The target is a DUF7709 domain-containing protein, possibly just one domain of it.

Target sequence: MESKISTQHNQQLAQINQKIIADGETLPSVMLKDGSSVQTGTVATMLHNINLYNAGQRGTVETELELAIPTLFKVGLFDLFVPDEWLSDGNSGRQFVGRKAKEFLANKVNK

Starting antibody Fv, with its heavy (HC) and light (LC) chains each numbered sequentially: VH: QVQLVQSGAEVKKPGASVKVSCKASGYTFTSYALNWVRQAPGQGLEWIGVIVPKNGLTWLDQKFKDRVTITVDKSTSTAYMELSSLRSEDTAVYYCARLVGEESYFDYWGQGTLVTVSS VL: EIVLTQSPATLSLSPGERATLSCRASESLSGTEYNYVNWFQQKPGQPPKLLIHAASELASGVPSRFSGSGSGTDFTLTISSLEPEDFAVYFCQQGYKLPRTFGGGTKVEIK

Structure prediction before any mutation:
């Protein structure tokens, strides 16, 4: 599975991820050993948005969770916790992330 | 069978506090958010706030943020809503309601708790 | 916050007639997966009873004479042929954002 993370994608995540940090703080992007760049704070922001989803927030929360999916794959989150494991009963936000991760994988099918 | 059973009616004086309970049964308590909604006599429905029982996080309507505390006791599968500094306009029936998260709707409601605030 | 405007405020009809109730939202209620509009029936002294969720999905145990439709900002509840037990107040409710909000209600009363 190959995931491509653009500079603009990381800038969108940086803005979204500010919801979990104090005013005046910033979260850097970091370069991985393969030369790619990932936005820090993305897992923490996903956890925050899952809580909002579980409380009943939709709309922007849905799109922000979807935006995180490529970076979550890139950092290996779904290698450790495969998407099907997120579909368990009792946590609707986890289930949403699991569904979107599976959709992301399906969209990588060869043409 | 899912049930939400609320505590009994309360009569309070202005300035007092009231704590309403909502005991859940028939489902995994920590798997669903619980909401509080009130209805003044002859009026519409007004959302107060929500708690996610698994981690205890709450979100409150701005109108209530300084007067309402929502909590849970996971060991008894019970949610609580405490409203302080009561006024006559707080006279209402208070409901708890269970949120179904995927489609974002209330499938089960408590029977309601009448709170009357009078001097 | 999202304002829900219901019309008409009162609908005076006879048993066997068709009832059409409108709910309009101040912003779109369409998420990535659902239209987050719910309909409730309420009779005096009772809690609200769910009729429709996700704009058009019939709740368990609700008679098929009830149906819902709409997307975006405009939603409709229809009762195809009124039964005596259908004379009640009907509320729409949005599940899209916190704070959650309800419409002002439509009273369906016997003519």
């Amino acid at each position: 599975m190959e995931s491509k993370i653009s500079t603009q994608h990381n800038q969108q995540l940086a803005q979204i991820n500010q919801k979990i940090i104090a005013d005046g703080e910033t979260l850097p992007s970091v370069m991985l050993k393969d030369g790619s760049s990932v936005q820090t704070g993305t897992v923490a922001t996903m956890l925050h948005n899952i809580n909002l989803y579980n409380a009943g927030q939709r709309g922007t929360v849905e799109t922000e969770l979807e935006l995180a999916i490529p970076t979550l794959f890139k950092v290996g989150l779904f290698d450790l916790f495969v998407p099907d494991e997120w579909l368990s009963d009792g946590n609707s936000g986890r289930q949403f992330v699991g569904r979107k991760a599976k959709e992301f994988l399906a969209n990588k099918v060869n043409k | 069978q899912v049930q939400l059973v609320q505590s009994g009616a309360e009569v309070k004086k202005p300035g007092a506090s009231v704590k309403v309970s909502c005991k859940a049964s028939g489902y995994t308590f920590t798997s669903y958010a619980l909401n509080w909604v009130r209805q003044a006599p002859g009026q519409g429905l007004e959302w107060i706030g929500v708690i996610v029982p698994k981690n205890g996080l709450t979100w409150l309507d701005q109108k209530f943020k300084d007067r309402v505390t929502i909590t849970v006791d996971k060991s008894t599968s019970t949610a609580y809503m405490e409203l302080s500094s009561l006024r006559s306009e707080d006279t209402a029936v208070y409901y708890c309601a269970r949120l179904v998260g995927e489609e974002s709707y209330f499938d089960y409601w408590g029977q309601g708790t009448l709170v009357t605030v009078s001097s | 916050e999202i304002v829900l405007t219901q019309s008409p405020a009162t609908l005076s009809l006879s048993p066997g007639e068709r009832a059409t109730l409108s709910c309009r939202a101040s912003e779109s209620l369409s998420g990535t997966e659902y239209n987050y509009v719910n309909w409730f029936q309420q009779k005096p002294g009772q809690p609200p009873k769910l009729l429709i969720h996700a704009a058009s999905e019939l709740a368990s145990g609700v008679p098929s004479r009830f149906s819902g439709s709409g997307s975006g900002t405009d939603f409709t509840l229809t009762i195809s042929s009124l039964e005596p037990e259908d004379f009640a107040v009907y509320f729409c409710q949005q599940g899209y954002k916190l704070p959650r909000t309800f419409g002002g209600g439509t009273k369906v009363e016997i003519k």

Every structure and outcome here reflects how a prediction model sees the interface, and none comes from the lab.

Trial 1 swaps LC E33->L and LC Y96->H. In CDR-L1, E33 forms salt bridges with target R99 and K100 and rests against target F96, but also sits near the like charges of target E62 and E103. In CDR-L3, Y96 makes a main-chain hydrogen bond with target R58 and leans on target G59. The result is likely a far poorer binder than the starting design, which stays. The model cannot place this variant with confidence, so there are no contacts to say which swap is responsible.

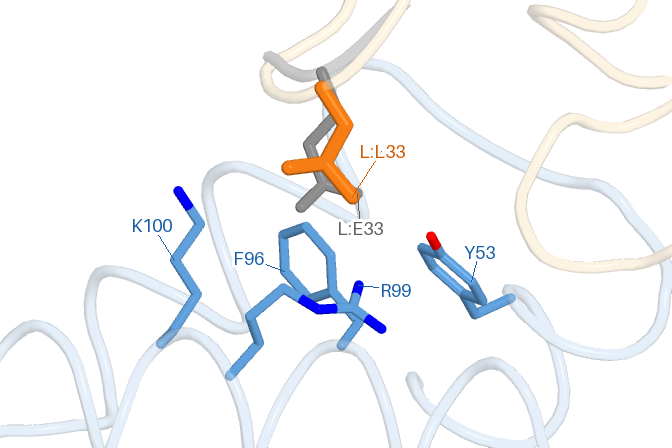
LC E33->L beside target F96, R99 and K100, with the old side chain gray, the new one orange and target residues blue. Here and below, any dashes link polar atoms that lie close in one sampled model; the text goes by what most predictions agree on, which may be fewer bonds.

Trial 2 tries LC E33->W, again replacing the partner of target R99 and K100, along with LC Y36->D. Y36 lies against target R58 and E62 and hydrogen-bonds to the latter. These swaps yield a much looser predicted binder, and the start is kept. Again no reliable binding mode emerges. Aspartate would trade a hydrogen-bond donor for a negative charge near target E62, a plausible problem, though the bulky tryptophan could also contribute.

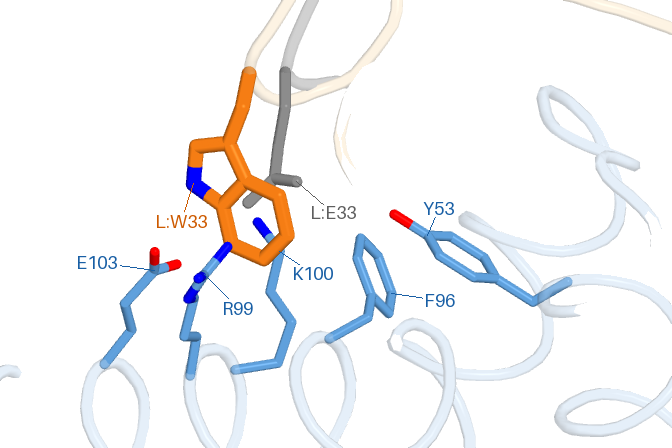
LC E33->W with target F96, R99, K100 and E103.

Trial 3 pairs HC S104->N in CDR-H3 with LC G95->A in CDR-L3. Both old residues only graze target G56 and R58. The prediction is an affinity gain, making this the best design so far. N104 packs against both target residues and hydrogen-bonds to the G56 backbone, while LC R100 loses its own bond there and LC L98 gains contact with G56. A95 remains peripheral. Asparagine's longer reach to an exposed loop backbone is a reasonable explanation, but the swaps are not tested separately.

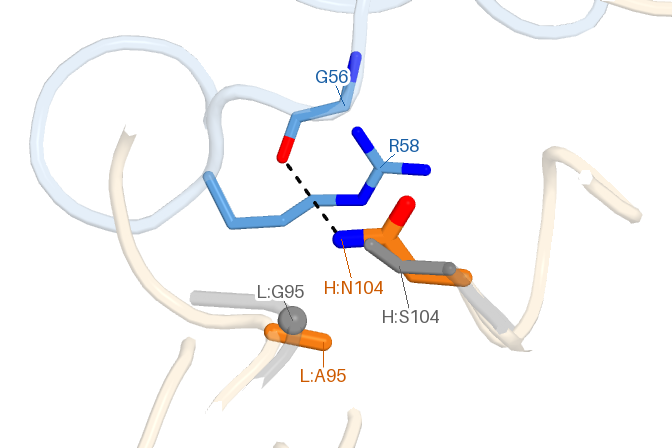
HC S104->N and LC G95->A near target G56 and R58.

Trial 4 makes LC T32->I and LC Y96->F. T32 touches target E62 and hydrogen-bonds to it through both side chain and backbone, while Y96 lies along target R58 and G59. This variant is likely on par with the best design so far and is not adopted. I32 gives up the side-chain bond, keeps the backbone one and adds packing on target E66. LC F96 reproduces the tyrosine's contacts. Neither hydroxyl seems essential.

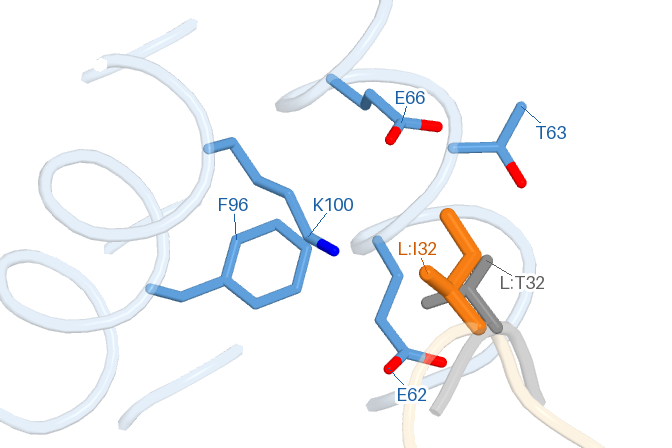
LC T32->I with target E62, T63 and E66.

Trial 5 combines LC A95->G, at the fringe of target G56 and R58, with LC Y96->P, at the main-chain bond to target R58. The modelled result is a much looser binder, so the trial 3 design stands. No dependable complex is predicted. Since the starting design docks with glycine at LC 95, proline is the stronger suspect: it has no backbone NH and restricts the loop's shape, which could disrupt the pairing with target R58.

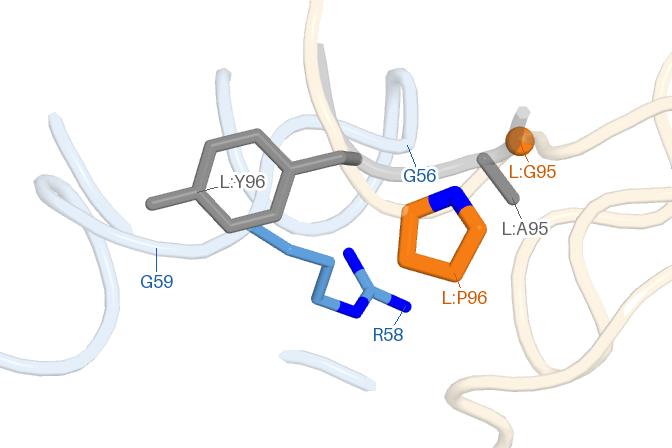
LC Y96->P and LC A95->G beside target G56, R58 and G59.

Trial 6 tests HC N104->T and LC T32->S. N104 bonds to the target G56 backbone, and T32 to target E62. Predicted affinity drops, and both swaps are discarded. T104 still packs on target G56 and R58 but makes no hydrogen bond. S32 keeps only its backbone bond to target E62, adding one to target E66 and contact with target F96. Elsewhere, LC L98 slips off target A55 and G56, and HC E102 off target R99. Because trial 4 tolerates losing the T32 side-chain bond, the missing asparagine looks the likelier cause.

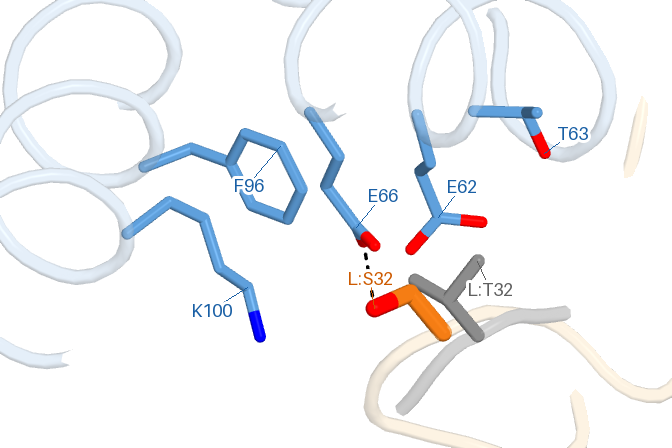
LC T32->S with target E62, E66 and F96.

Trial 7 introduces HC S31->T and HC N104->G. S31, in CDR-H1, just brushes target G90, while N104 sits against target G56 and R58. This is likely a far poorer binder than the best design so far, and it is set aside. T31 packs on target G90, but G104 loses target G56 and hardly reaches R58. Contacts from HC E102 to target R99 and from LC E33 to target F96 also disappear. Removing the side chain probably leaves a gap and makes CDR-H3 more flexible.

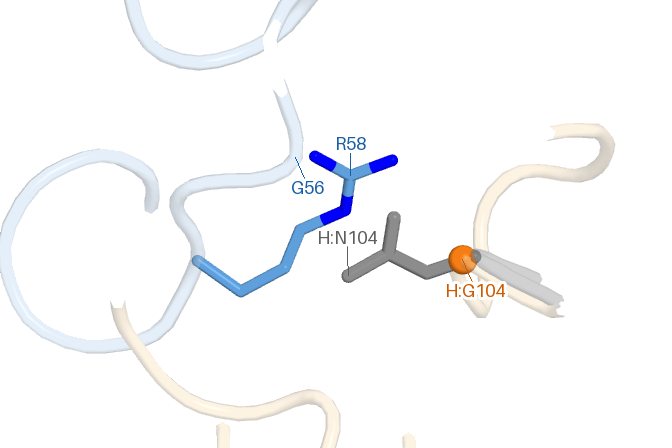
HC N104->G next to target G56 and R58.

Trial 8 changes LC K97->L and LC L98->S. K97 skims target Q57, whereas L98 packs on target A55 and G56 and makes a backbone hydrogen bond to Q57. The swaps yield a binder predicted to match the best design so far, which is retained. L97 only grazes target G59, and S98 is left with packing on target Q57. Meanwhile LC Y96 adds contact with target R58 and a main-chain bond with target G59, and HC V52 picks up target A55, which may offset the losses.

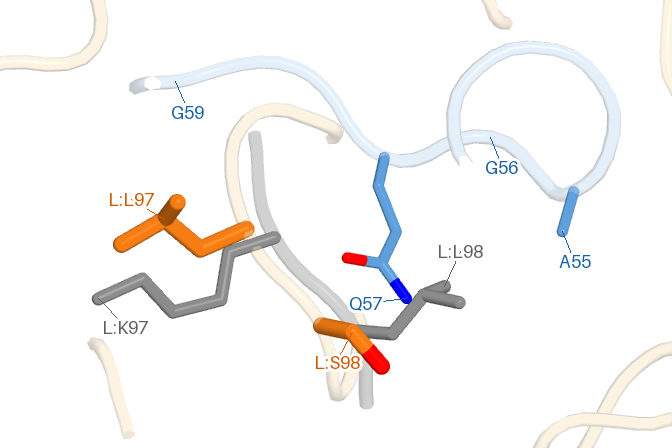
LC L98->S and LC K97->L along target A55, G56, Q57 and G59.

Trial 9 swaps HC S31->V and HC L99->W. S31 lightly touches target G90, and L99, in CDR-H3, is just within reach of target N54, A55 and G56. Computed affinity falls, so neither is carried forward. V31 packs on target G90 and W99 on target N54 and G56. LC R100 gains a bond to the target A55 backbone, but HC V52 loses target N54. The added contacts do not explain the drop, although the large indole may crowd its neighbors.

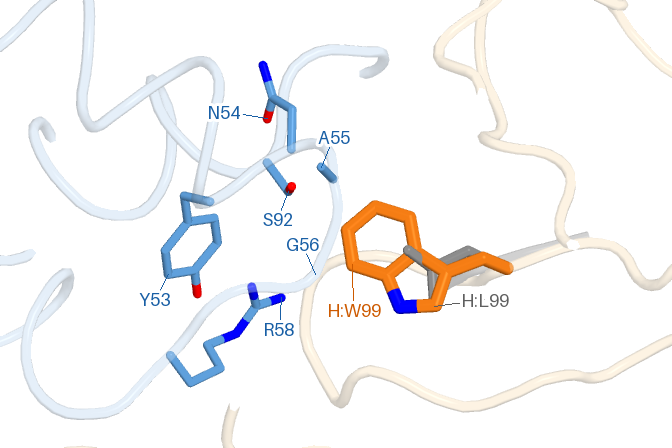
HC L99->W facing target N54, A55 and G56.

Trial 10 brings HC V52->L together with LC Y96->N. V52, in CDR-H2, packs on target N54, and Y96 contacts target R58 and G59. This is likely a better binder, and it becomes the best design so far. L52 spans target N51, N54 and A55. N96 preserves the main-chain bond with target R58 and hydrogen-bonds to the target G59 backbone. Leucine's extra length probably covers the helix better, though either swap could supply the gain.

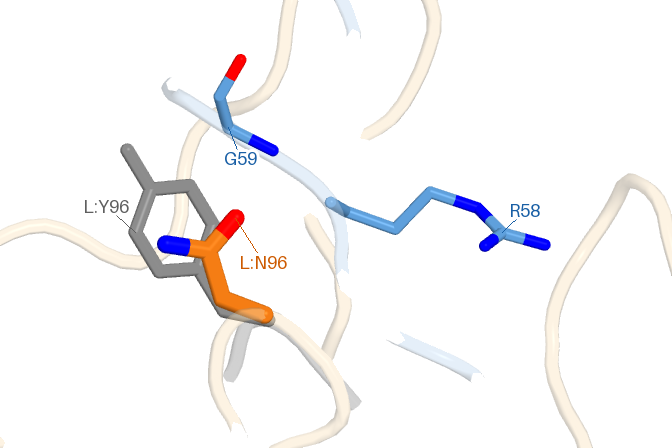
LC Y96->N with target R58 and G59.

Trial 11 applies LC E33->T and LC R100->H. E33 still pairs with target R99 and K100, touches target F96 and lies near the negative charge of target E103. R100, in CDR-L3, now only skims target G56. The pair yields a tighter predicted binder and takes over as the best design so far. T33 abandons the salt bridges for a hydrogen bond to target E62, and H100 bonds to the target G56 backbone, while LC T32 loses a bond to target E66. A small neutral donor may suit this patch of mixed charge better than glutamate, but the histidine could matter as much.

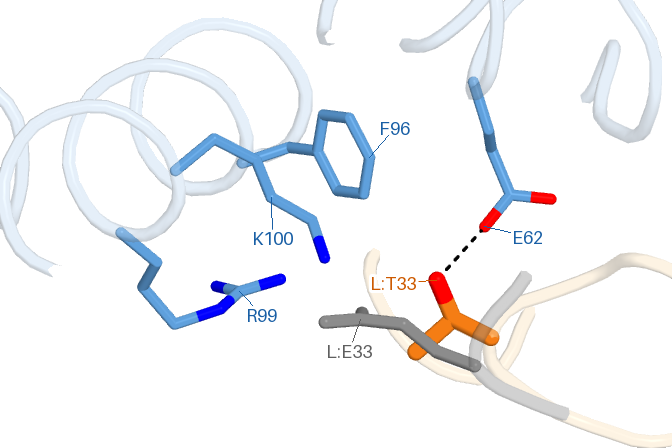
LC E33->T among target E62, F96, R99 and K100.

Trial 12 tries LC T33->L and LC L98->R. T33 bonds to target E62, and L98 covers target A55, G56 and Q57, with a backbone bond to the last. The prediction is an affinity loss, leaving the trial 11 design in place. L33 packs on target F96 but cannot make the hydrogen bond. R98 has only glancing contact with target L52, A55 and Q57, and its backbone bond is gone. Losing hold at both sites probably accounts for the drop.

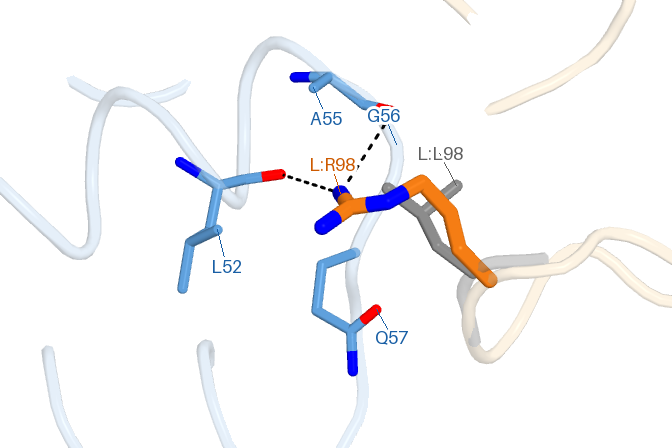
LC L98->R beside target L52, A55, G56 and Q57.

Trial 13 makes HC S31->N and LC N96->L. Here S31 rests on target G90, and N96 holds the main-chain bond with target R58. The variant is likely level with the best design so far and is not kept. N31 retains its contact, and L96 keeps the bond and adds packing on target R58, while LC L98 loses packing on target Q57. With tyrosine, phenylalanine, asparagine and leucine all making this bond, LC 96 appears to work mainly through its backbone.

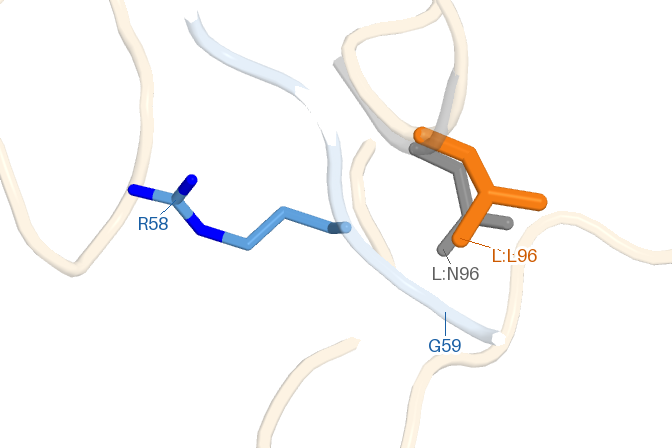
LC N96->L with target R58 and G59.

Trial 14 swaps LC T32->N and LC L98->W. T32 packs on target E62, and L98 on target A55, G56 and Q57. They yield a binder of equivalent predicted strength, so the best design so far is unchanged. N32 stays on target E62 and bonds to the target G59 backbone, as LC N96 now does too. W98 keeps leucine's contacts and reaches target L52, while HC S31 loses target G90. There seems to be room for a large ring at LC 98, but the extra contacts bring no net benefit.

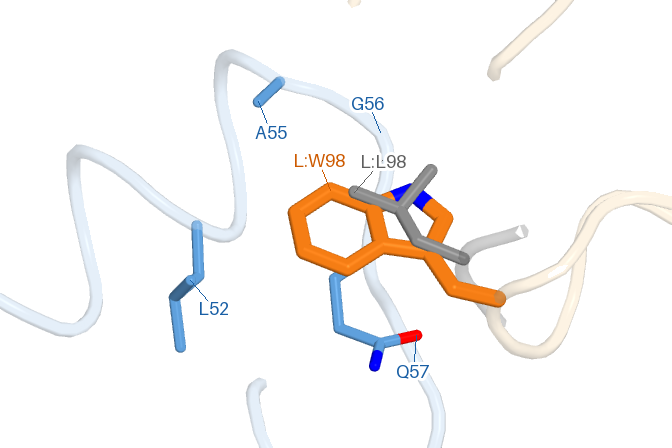
LC L98->W against target L52, A55, G56 and Q57.

The best design overall is the one from trial 11, carrying HC V52->L and S104->N plus LC E33->T, G95->A, Y96->N and R100->H. It is predicted to bind far better than the start, with a confidently modelled interface.

Final sequence: VH: QVQLVQSGAEVKKPGASVKVSCKASGYTFTSYALNWVRQAPGQGLEWIGVILPKNGLTWLDQKFKDRVTITVDKSTSTAYMELSSLRSEDTAVYYCARLVGEENYFDYWGQGTLVTVSS VL: EIVLTQSPATLSLSPGERATLSCRASESLSGTTYNYVNWFQQKPGQPPKLLIHAASELASGVPSRFSGSGSGTDFTLTISSLEPEDFAVYFCQQANKLPHTFGGGTKVEIK

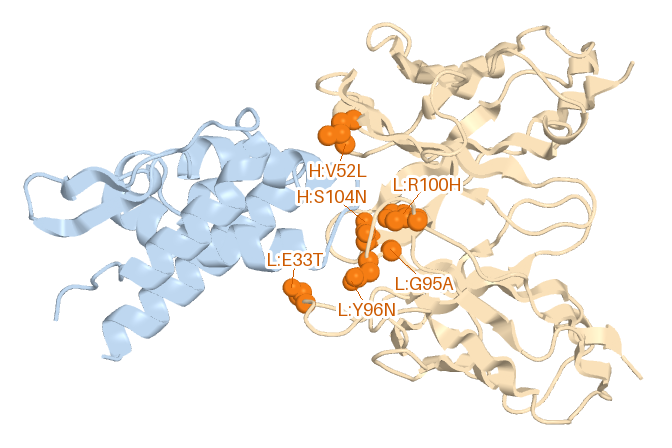
The whole final complex, target pale blue and binder pale orange, with side chains that differ from the start as orange spheres.

The predictions favor a binder that grips the target's G56 to G59 loop with hydrogen bonds. Asparagine at HC 104 and histidine at LC 100 reach the target G56 backbone, while the backbones of HC G101, LC N96 and LC L98 bond to target R58 and Q57. On the target's N51 to A55 helix, they favor hydrophobic cover from HC V50, L52, L57 and W59 and LC L98, with HC N55 bonding to target N51. Target E62 suits neutral hydroxyl donors at LC T33 and Y36, and target R99 pairs with HC E102. LC 32 accepts varied side chains, as do LC 96 and 98 within limits.

Since every swap comes paired, the warnings are inferences. The predictions argue most against proline at LC 96, aspartate at LC 36 and glycine or threonine at HC 104. Tryptophan at HC 99, large hydrophobic residues at LC 33, histidine at LC 96 and arginine at LC 98 also appear only in variants predicted to bind more weakly.